The target, 2-dehydro-3-deoxygluconokinase from Alphaproteobacteria: MILNCGEALIDMVAGKTSDDQAAFVPHSGGAVMNTAVALGRLGVPSGFFAGLSSDFFGAQLKAHLEASHVSYDLCPISDAATTLAFVQLVNGQAKYTFFDENTALRGLSTNDIPTLPDDIDALFFGGISLAYGSCAEAYEAMLLSATDTHVTMIDPNIRPSFVRDEASFRARIERMVSASDIVKLSDEDLEWIAGAGDIATNARALLAKGPKLVLITQGSEGATAYHADYDVFVPTIPVDLSNSDTIGAGDTFNAGVLASLHEAGLMNKEAIANLSKQDAENAVSYGMKAASITVSRKGANPPWKHEL

The starting design, a 70-residue minibinder: SQEQLIAALIALLMEAANDPGMSEAEIRRRFREVYDKYGAAYKGMSDAEFDRQFQQFLRLLDPVRQYMAQ

Here is the predicted structure of the unmutated complex.
Amino acid sequence: MILNCGEALIDMVAGKTSDDQAAFVPHSGGAVMNTAVALGRLGVPSGFFAGLSSDFFGAQLKAHLEASHVSYDLCPISDAATTLAFVQLVNGQAKYTFFDENTALRGLSTNDIPTLPDDIDALFFGGISLAYGSCAEAYEAMLLSATDTHVTMIDPNIRPSFVRDEASFRARIERMVSASDIVKLSDEDLEWIAGAGDIATNARALLAKGPKLVLITQGSEGATAYHADYDVFVPTIPVDLSNSDTIGAGDTFNAGVLASLHEAGLMNKEAIANLSKQDAENAVSYGMKAASITVSRKGANPPWKHEL
Amino acid sequence: SQEQLIAALIALLMEAANDPGMSEAEIRRRFREVYDKYGAAYKGMSDAEFDRQFQQFLRLLDPVRQYMAQ
Repeated sequence: MILNCGEALIDMVAGKTSDDQAAFVPHSGGAVMNTAVALGRLGVPSGFFAGLSSDFFGAQLKAHLEASHVSYDLCPISDAATTLAFVQLVNGQAKYTFFDENTALRGLSTNDIPTLPDDIDALFFGGISLAYGSCAEAYEAMLLSATDTHVTMIDPNIRPSFVRDEASFRARIERMVSASDIVKLSDEDLEWIAGAGDIATNARALLAKGPKLVLITQGSEGATAYHADYDVFVPTIPVDLSNSDTIGAGDTFNAGVLASLHEAGLMNKEAIANLSKQDAENAVSYGMKAASITVSRKGANPPWKHEL
Repeated sequence: SQEQLIAALIALLMEAANDPGMSEAEIRRRFREVYDKYGAAYKGMSDAEFDRQFQQFLRLLDPVRQYMAQ
């Protein structure tokens, strides 16, 4: 089982009623929940670990996990509210307003960290859950305690609006990235972490800090896997741009990478450390294939395995 | 269905957020009506659990009002 550790939230998407009144459609979201959902749909044993609310939005999130075959048995349940993300257009650009203070997500602490079941092979971390507070401390502690025993993957998915103490946040990301086996970054995230410069140079500098595999995505161009002995570029699969939606594409990519490694029997510390160029290319290609379907349809709606 | 329940709860939330004259008692009455109509999966919910769900629903009014005021 792959345990996905990070946020679930509700995206409050603005719309209109038939009589032109303001309305919202509540979409289940969060980068880590989206990855967990995509993994479950790809037929991989998938778990989710976060603080979840007993409110009706929490009920929606649990139903979404169940429908996608994701276990949430390890999640602490509290009466605190679900994190909400509202989208507002300001000067034609999307502006997110988050209600994330004192939420079930943020209430997670190191006291909530479970003894991991024996069937957990890998842990995935990322998203806004890492930005601040006891929640971020708990996920960091989980990753650091598992570095010698489990395959670990991180996608920081940096959201600058959530950064409260940049020095503290950068230090956390550095510790977690250096302790992870697999690191996935967009080119923008790589620039945020490492500064401006050549992507290959910065990606290999990260490899030197501890990771065995560094995946850099470059939007519509593709992704490159960096390993000590090789690099390999995989271009994106063309998608009809008239109906495209990039929401959750990176999350689906992560799930596809993890699913490929799982199906190949490579989800162990030694196999990841010695990952072949062909297996890295297969993992990135499967991630791209899955992500192309997510991009081809509205919202964070990742493919089922039978749709590939 | 849960989708119908949630859609009706959000509709009530938006209506209450737009009408400062709607009393908490009226919001509670309509909240119960929504559950009576769409909440088959929640049949057998105790009065205490209903009150807890209602208080959680009420806490959403301030975030929604703050967002709409922007």

The site has two aromatic patches and a polar edge. Target Phe56 and Phe57 form a helical patch, covered by binder Ile6, Leu9 and Ile10 from helix 1 and binder Phe57 and Leu60 from helix 3. Target Phe24, Phe86 and Phe99 lie on strands and meet binder Tyr67, while target Ser54, Asp55 and Asp79 lie in loops facing the polar residues of helix 3.

All structures and outcomes here are computed, with no experimental backing. Each trial modifies the best design so far, called the template, and is judged against it.

Carrying valine in place of Ile6, glutamate in place of Leu60 and histidine in place of Gln66, the binder is predicted to bind far worse than the template. It has no reliable placement, so its new contacts are unknown. Leu60 normally rests against target Phe56 and Phe57, where burying a charge is probably costly, but the trial does not separate the three substitutions.

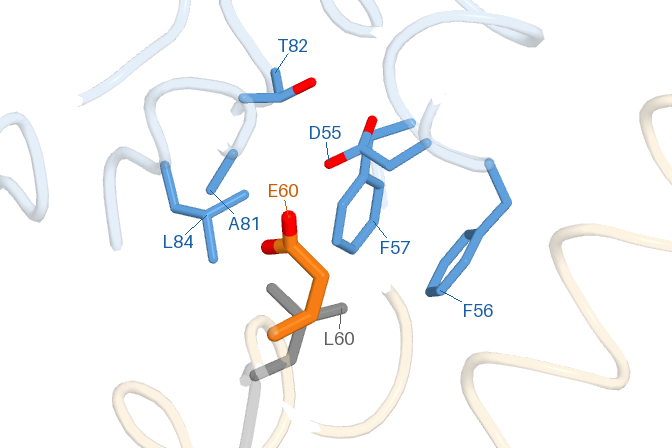
Glutamate in place of Leu60 near target Asp55, Phe56 and Phe57, with the old side chain gray, the new one orange and target residues blue. Each close-up shows one of several predicted models, with close polar atoms joined by dashes; the text follows the consensus of the predictions, so the two can differ.

For aspartate in place of Gln2, the predicted outcome is a loss of affinity. Gln2, at the start of helix 1, hydrogen-bonds to the backbone of target Ala59, whereas aspartate finds no lasting partner, perhaps because it is shorter and lacks an amide donor. Binder Met14 also loses contact with target Ala22.

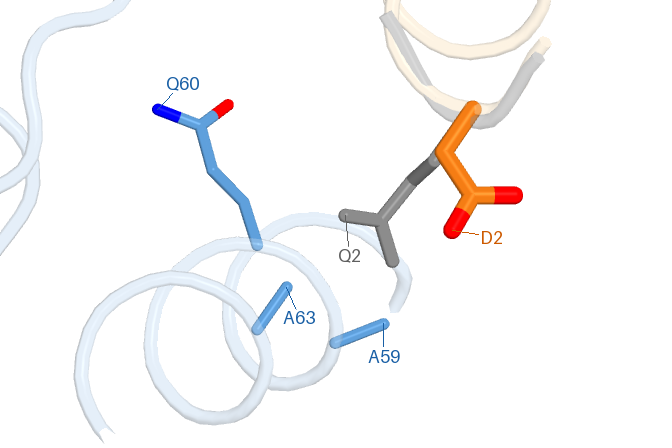
Aspartate in place of Gln2, near target Ala59, Gln60 and Ala63.

What is modeled next is valine in place of Ile10, and it appears to enhance binding greatly. Both side chains sit against target Pro26 and Phe57, and binder Met14 again parts from target Ala22, so the contacts do not explain the gain. Removing a methyl group may let helix 1 seat more comfortably. This design becomes the template.

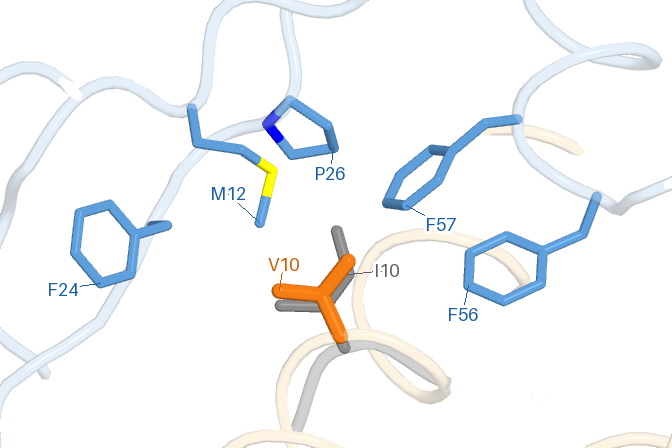
Valine in place of Ile10, near target Pro26, Phe56 and Phe57.

Consider tryptophan in place of Tyr67, which is predicted to hurt binding. Tyr67 lies against target Phe24, Phe86, Gln88, Thr97 and Phe99. Tryptophan keeps these neighbors and hydrogen-bonds to Gln88. With no partner lost, one possible explanation is that the larger ring fits the strand surface less well.

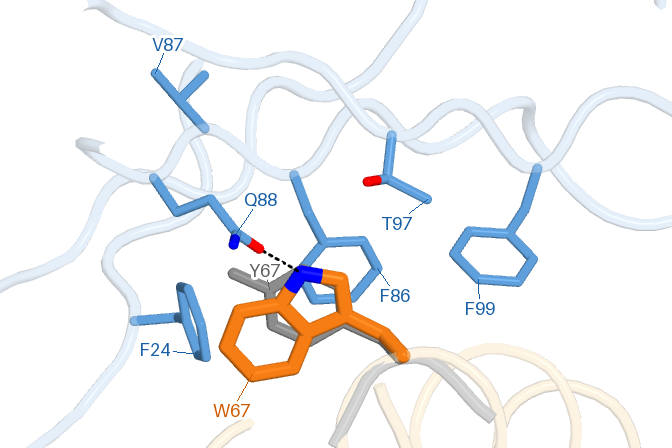
Tryptophan in place of Tyr67, among target Phe24, Phe86, Gln88 and Phe99.

With alanine in place of Pro63, the binder is expected to bind worse than the template. Either residue touches target Phe99 from helix 3. Elsewhere, binder Met14, Asn18 and Val64 gain contacts with target Ala23, Ala22 and Phe86 respectively, while binder Ile6 loses target Phe56. This suggests that proline influences how the whole binder sits, and that added contacts need not mean a better fit.

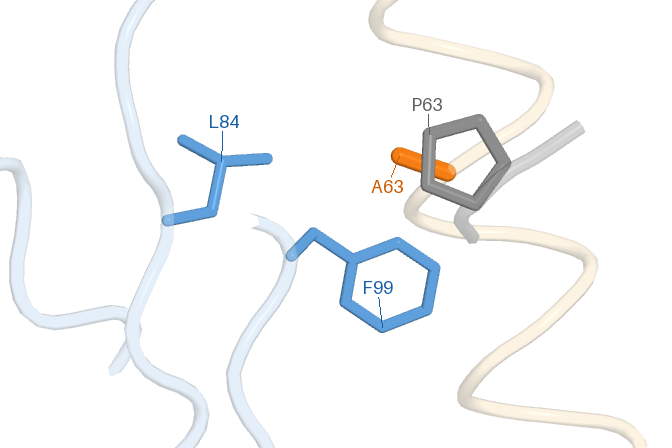
Alanine in place of Pro63, beside target Leu84 and Phe99.

For histidine in place of Gln56, tyrosine in place of Arg59 and asparagine in place of Gln70, the prediction is a large loss of affinity. In the template, Gln56 hydrogen-bonds to target Ser54 and Arg59 to the backbone of target Asp79, while Gln70 only grazes target Thr97. The variant has no dependable bound structure. Rings may serve the polar edge less well than flexible side chains, though no single substitution can be blamed.

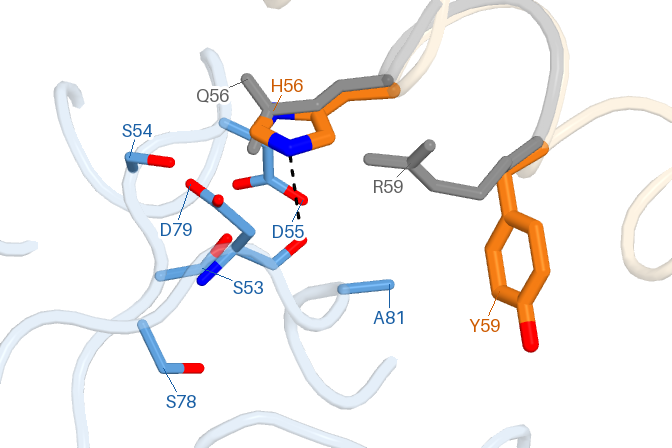
Histidine in place of Gln56 and tyrosine in place of Arg59, near target Ser54, Asp55 and Asp79.

This trial models phenylalanine in place of Tyr67, which appears to impair binding. The ring meets the same target residues as before, so the contacts offer no explanation. Since tryptophan also falls short, the position seems to favor tyrosine's combination of ring size and hydroxyl group.

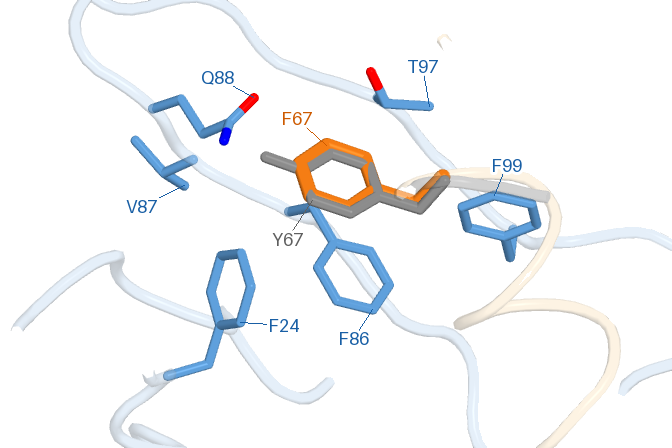
Phenylalanine in place of Tyr67, among target Phe24, Phe86, Gln88 and Phe99.

Take alanine in place of Ile6, tyrosine in place of binder Phe57 and serine in place of Val64. Together they are predicted to hurt binding severely. The original residues touch target Phe56 and Gln60 from position 6, target Phe56 from position 57 and, lightly, target Phe86 from position 64. Each substitution shrinks a nonpolar side chain or adds polarity, plausibly weakening the cover over these rings, but the variant's position is too uncertain to tell.

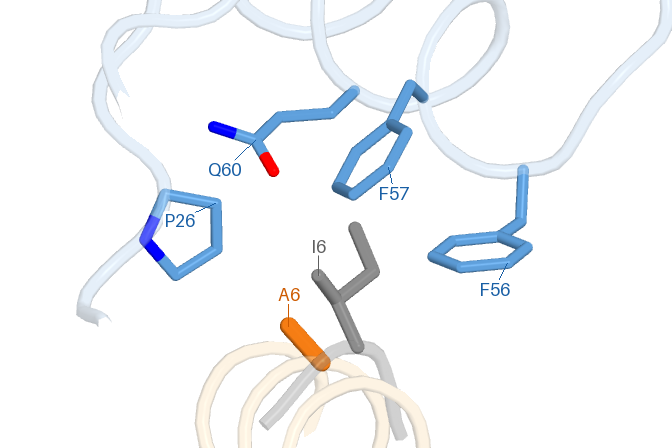
Alanine in place of Ile6, with the variant laid onto the earlier design's pose, near target Phe56, Phe57 and Gln60.

Carrying glycine in place of Ala40, the binder is predicted to bind better than the template. Neither residue at this loop position keeps contact with the target, so the effect is presumably indirect. Glycine allows backbone angles that alanine disfavors and may ease the arrangement of the helices. The substitution is carried forward.

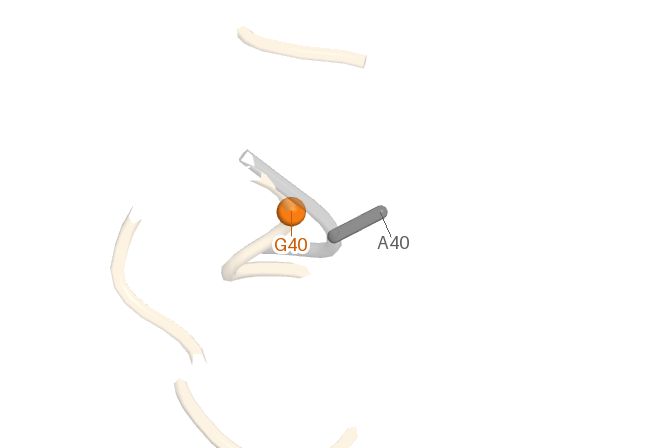
Glycine in place of Ala40, with no target residue close enough to draw.

For asparagine in place of Arg52, leucine in place of binder Phe57 and phenylalanine in place of Tyr67, the computed outcome is a large loss of affinity. In the template, Arg52 hydrogen-bonds to target Ser54, binder Phe57 leans on target Phe56, and Tyr67 now hydrogen-bonds to target Gln88. No trustworthy complex emerges for the variant. Phenylalanine cannot make the Gln88 bond and is unfavorable alone, but the share of the other substitutions is unresolved.

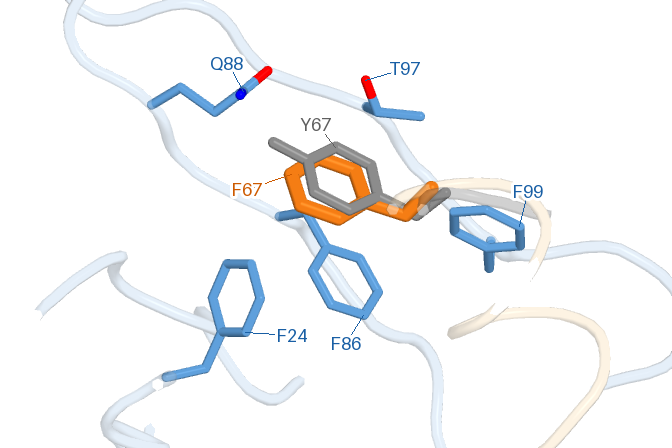
Phenylalanine in place of Tyr67, with target Phe24, Phe86, Gln88, Thr97 and Phe99.

Modeled here is phenylalanine in place of Gln53, and it appears to impair binding greatly. A hydrogen bond from helix 3 to the backbone of target Ser54 gives way to a glancing contact. Binder Leu13 also loses target Phe56, and binder Pro63 loses target Leu84. A rigid aromatic group at the polar edge may therefore disturb packing well beyond its own position.

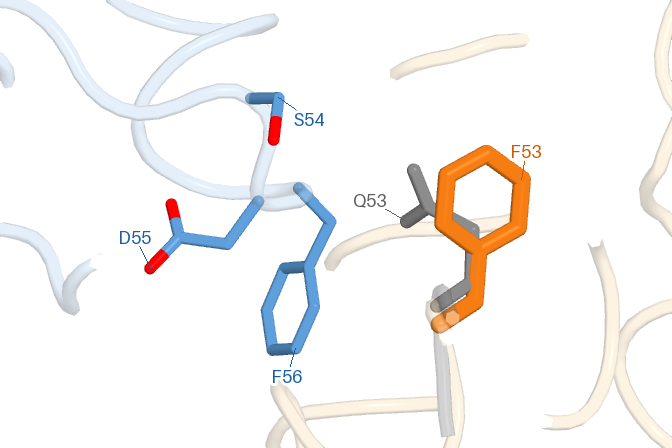
Phenylalanine in place of Gln53, near target Ser54, Asp55 and Phe56.

Consider serine in place of Tyr42, lysine in place of Gln53 and arginine in place of Asp62. Together they are predicted to help binding. Loop residue Tyr42 brushes target Ala59, Gln53 bonds to target Ser54, and Asp62 on helix 3 has no regular target partner. None of the replacements holds a target contact. Helix 1 adjusts: Ile6, Met14 and Asn18 gain target Ala59, Ala23 and Ala22 respectively, while Gln2 loses target Ala59 and Leu13 loses target Phe56.

Added positive charge may complement target Asp55 and Asp79, although no substitution can be credited alone. The hydrogen bonds from binder positions 2 and 53 are evidently dispensable in this setting. All three substitutions enter the template.

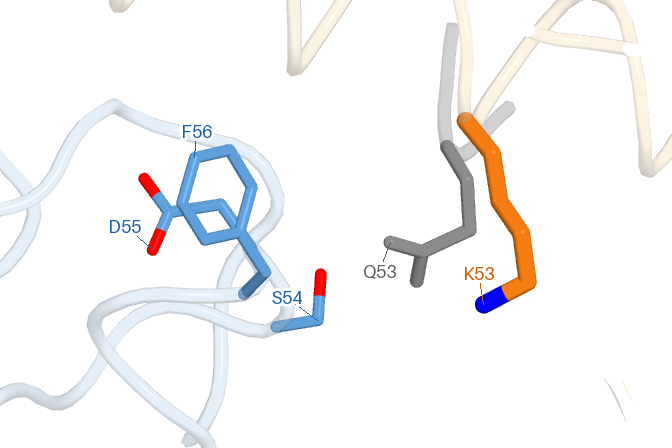
Lysine in place of Gln53, near target Ser54, Asp55 and Phe56.

With asparagine in place of Arg52, the binder is predicted to bind much like the template. Arginine lies against target Asp79, which the shorter asparagine scarcely reaches, so this contact seems to contribute little. The template keeps Arg52.

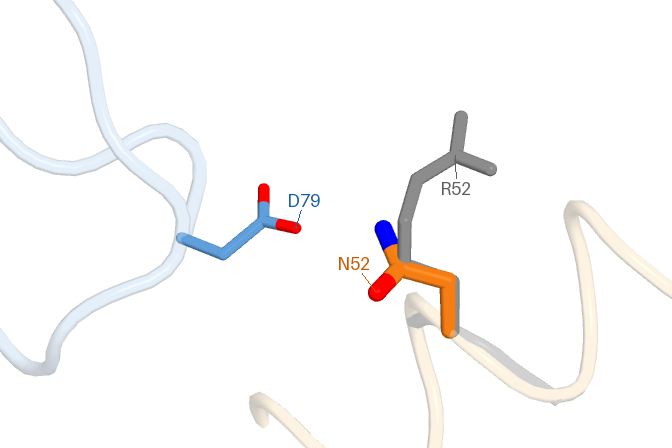
Asparagine in place of Arg52, beside target Asp79.

For methionine in place of Arg52, valine in place of binder Phe57 and phenylalanine in place of Gln66, the predicted outcome is a large loss of affinity. These helix 3 positions lose their respective contacts with target Asp79, Phe56 and Phe99. Since position 52 tolerates asparagine, suspicion falls more on the other two, though methionine is not tested alone.

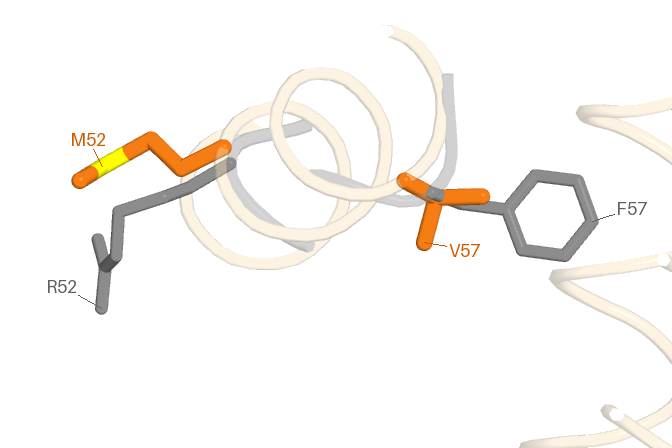
Methionine in place of Arg52 and valine in place of binder Phe57, with the old binder laid onto the new pose and no target residue close enough to draw.

What is modeled in this trial is leucine in place of Val10, proline in place of Arg59 and isoleucine in place of Val64, and the combination appears to impair binding greatly. Leucine keeps target Pro26 but loses target Phe57. Proline gives up the bond to the backbone of target Asp79 and may distort helix 3. Isoleucine reaches target Phe24 as well as Phe86, and binder Tyr67 gains packing against target Gln88, while binder Ile6 loses target Ala59. The individual effects cannot be separated.

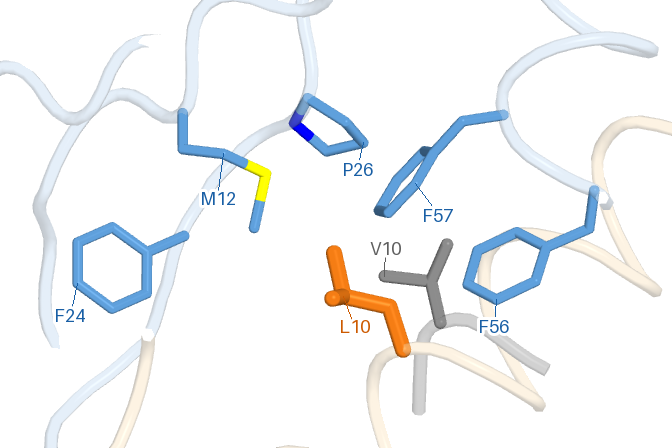
Leucine in place of Val10, near target Pro26, Phe56 and Phe57.

The best design overall carries Val10, Gly40, Ser42, Lys53 and Arg62. Its interface is modeled with confidence, and it is predicted to bind far better than the starting design.

Its sequence: SQEQLIAALVALLMEAANDPGMSEAEIRRRFREVYDKYGGASKGMSDAEFDRKFQQFLRLLRPVRQYMAQ

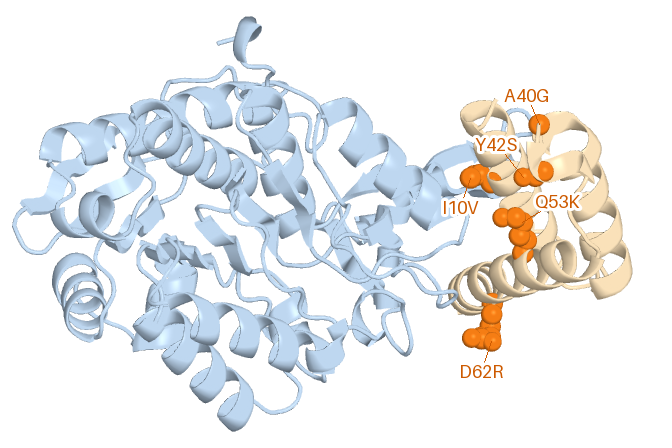
The whole final complex, with the target pale blue, the binder pale orange and side chains that differ from the start as orange spheres.

The predictions favor nonpolar cover for both aromatic patches. Binder Leu9, Val10, Leu13, Phe57 and Leu60 cover target Phe56 and Phe57, with binder Ile6 alongside, while binder Met14, Pro63, Val64, Gln66, Tyr67 and Met68 meet the strands. Single substitutions support compact valine at 10, proline at 63, tyrosine over other aromatics at 67 and, away from the interface, glycine at 40. The case for keeping binder Ile6, Phe57 and Leu60 rests on their contacts and on combined substitutions.

At the polar edge, the predictions favor flexible hydrogen-bonding side chains such as binder Gln56 and Arg59, and possibly extra positive charge, again on evidence from combinations. Position 52 accepts either arginine or asparagine. The predictions disfavor aspartate at binder position 2, phenylalanine at 53, and combinations that shrink or add polarity to the side chains covering the target's aromatic rings.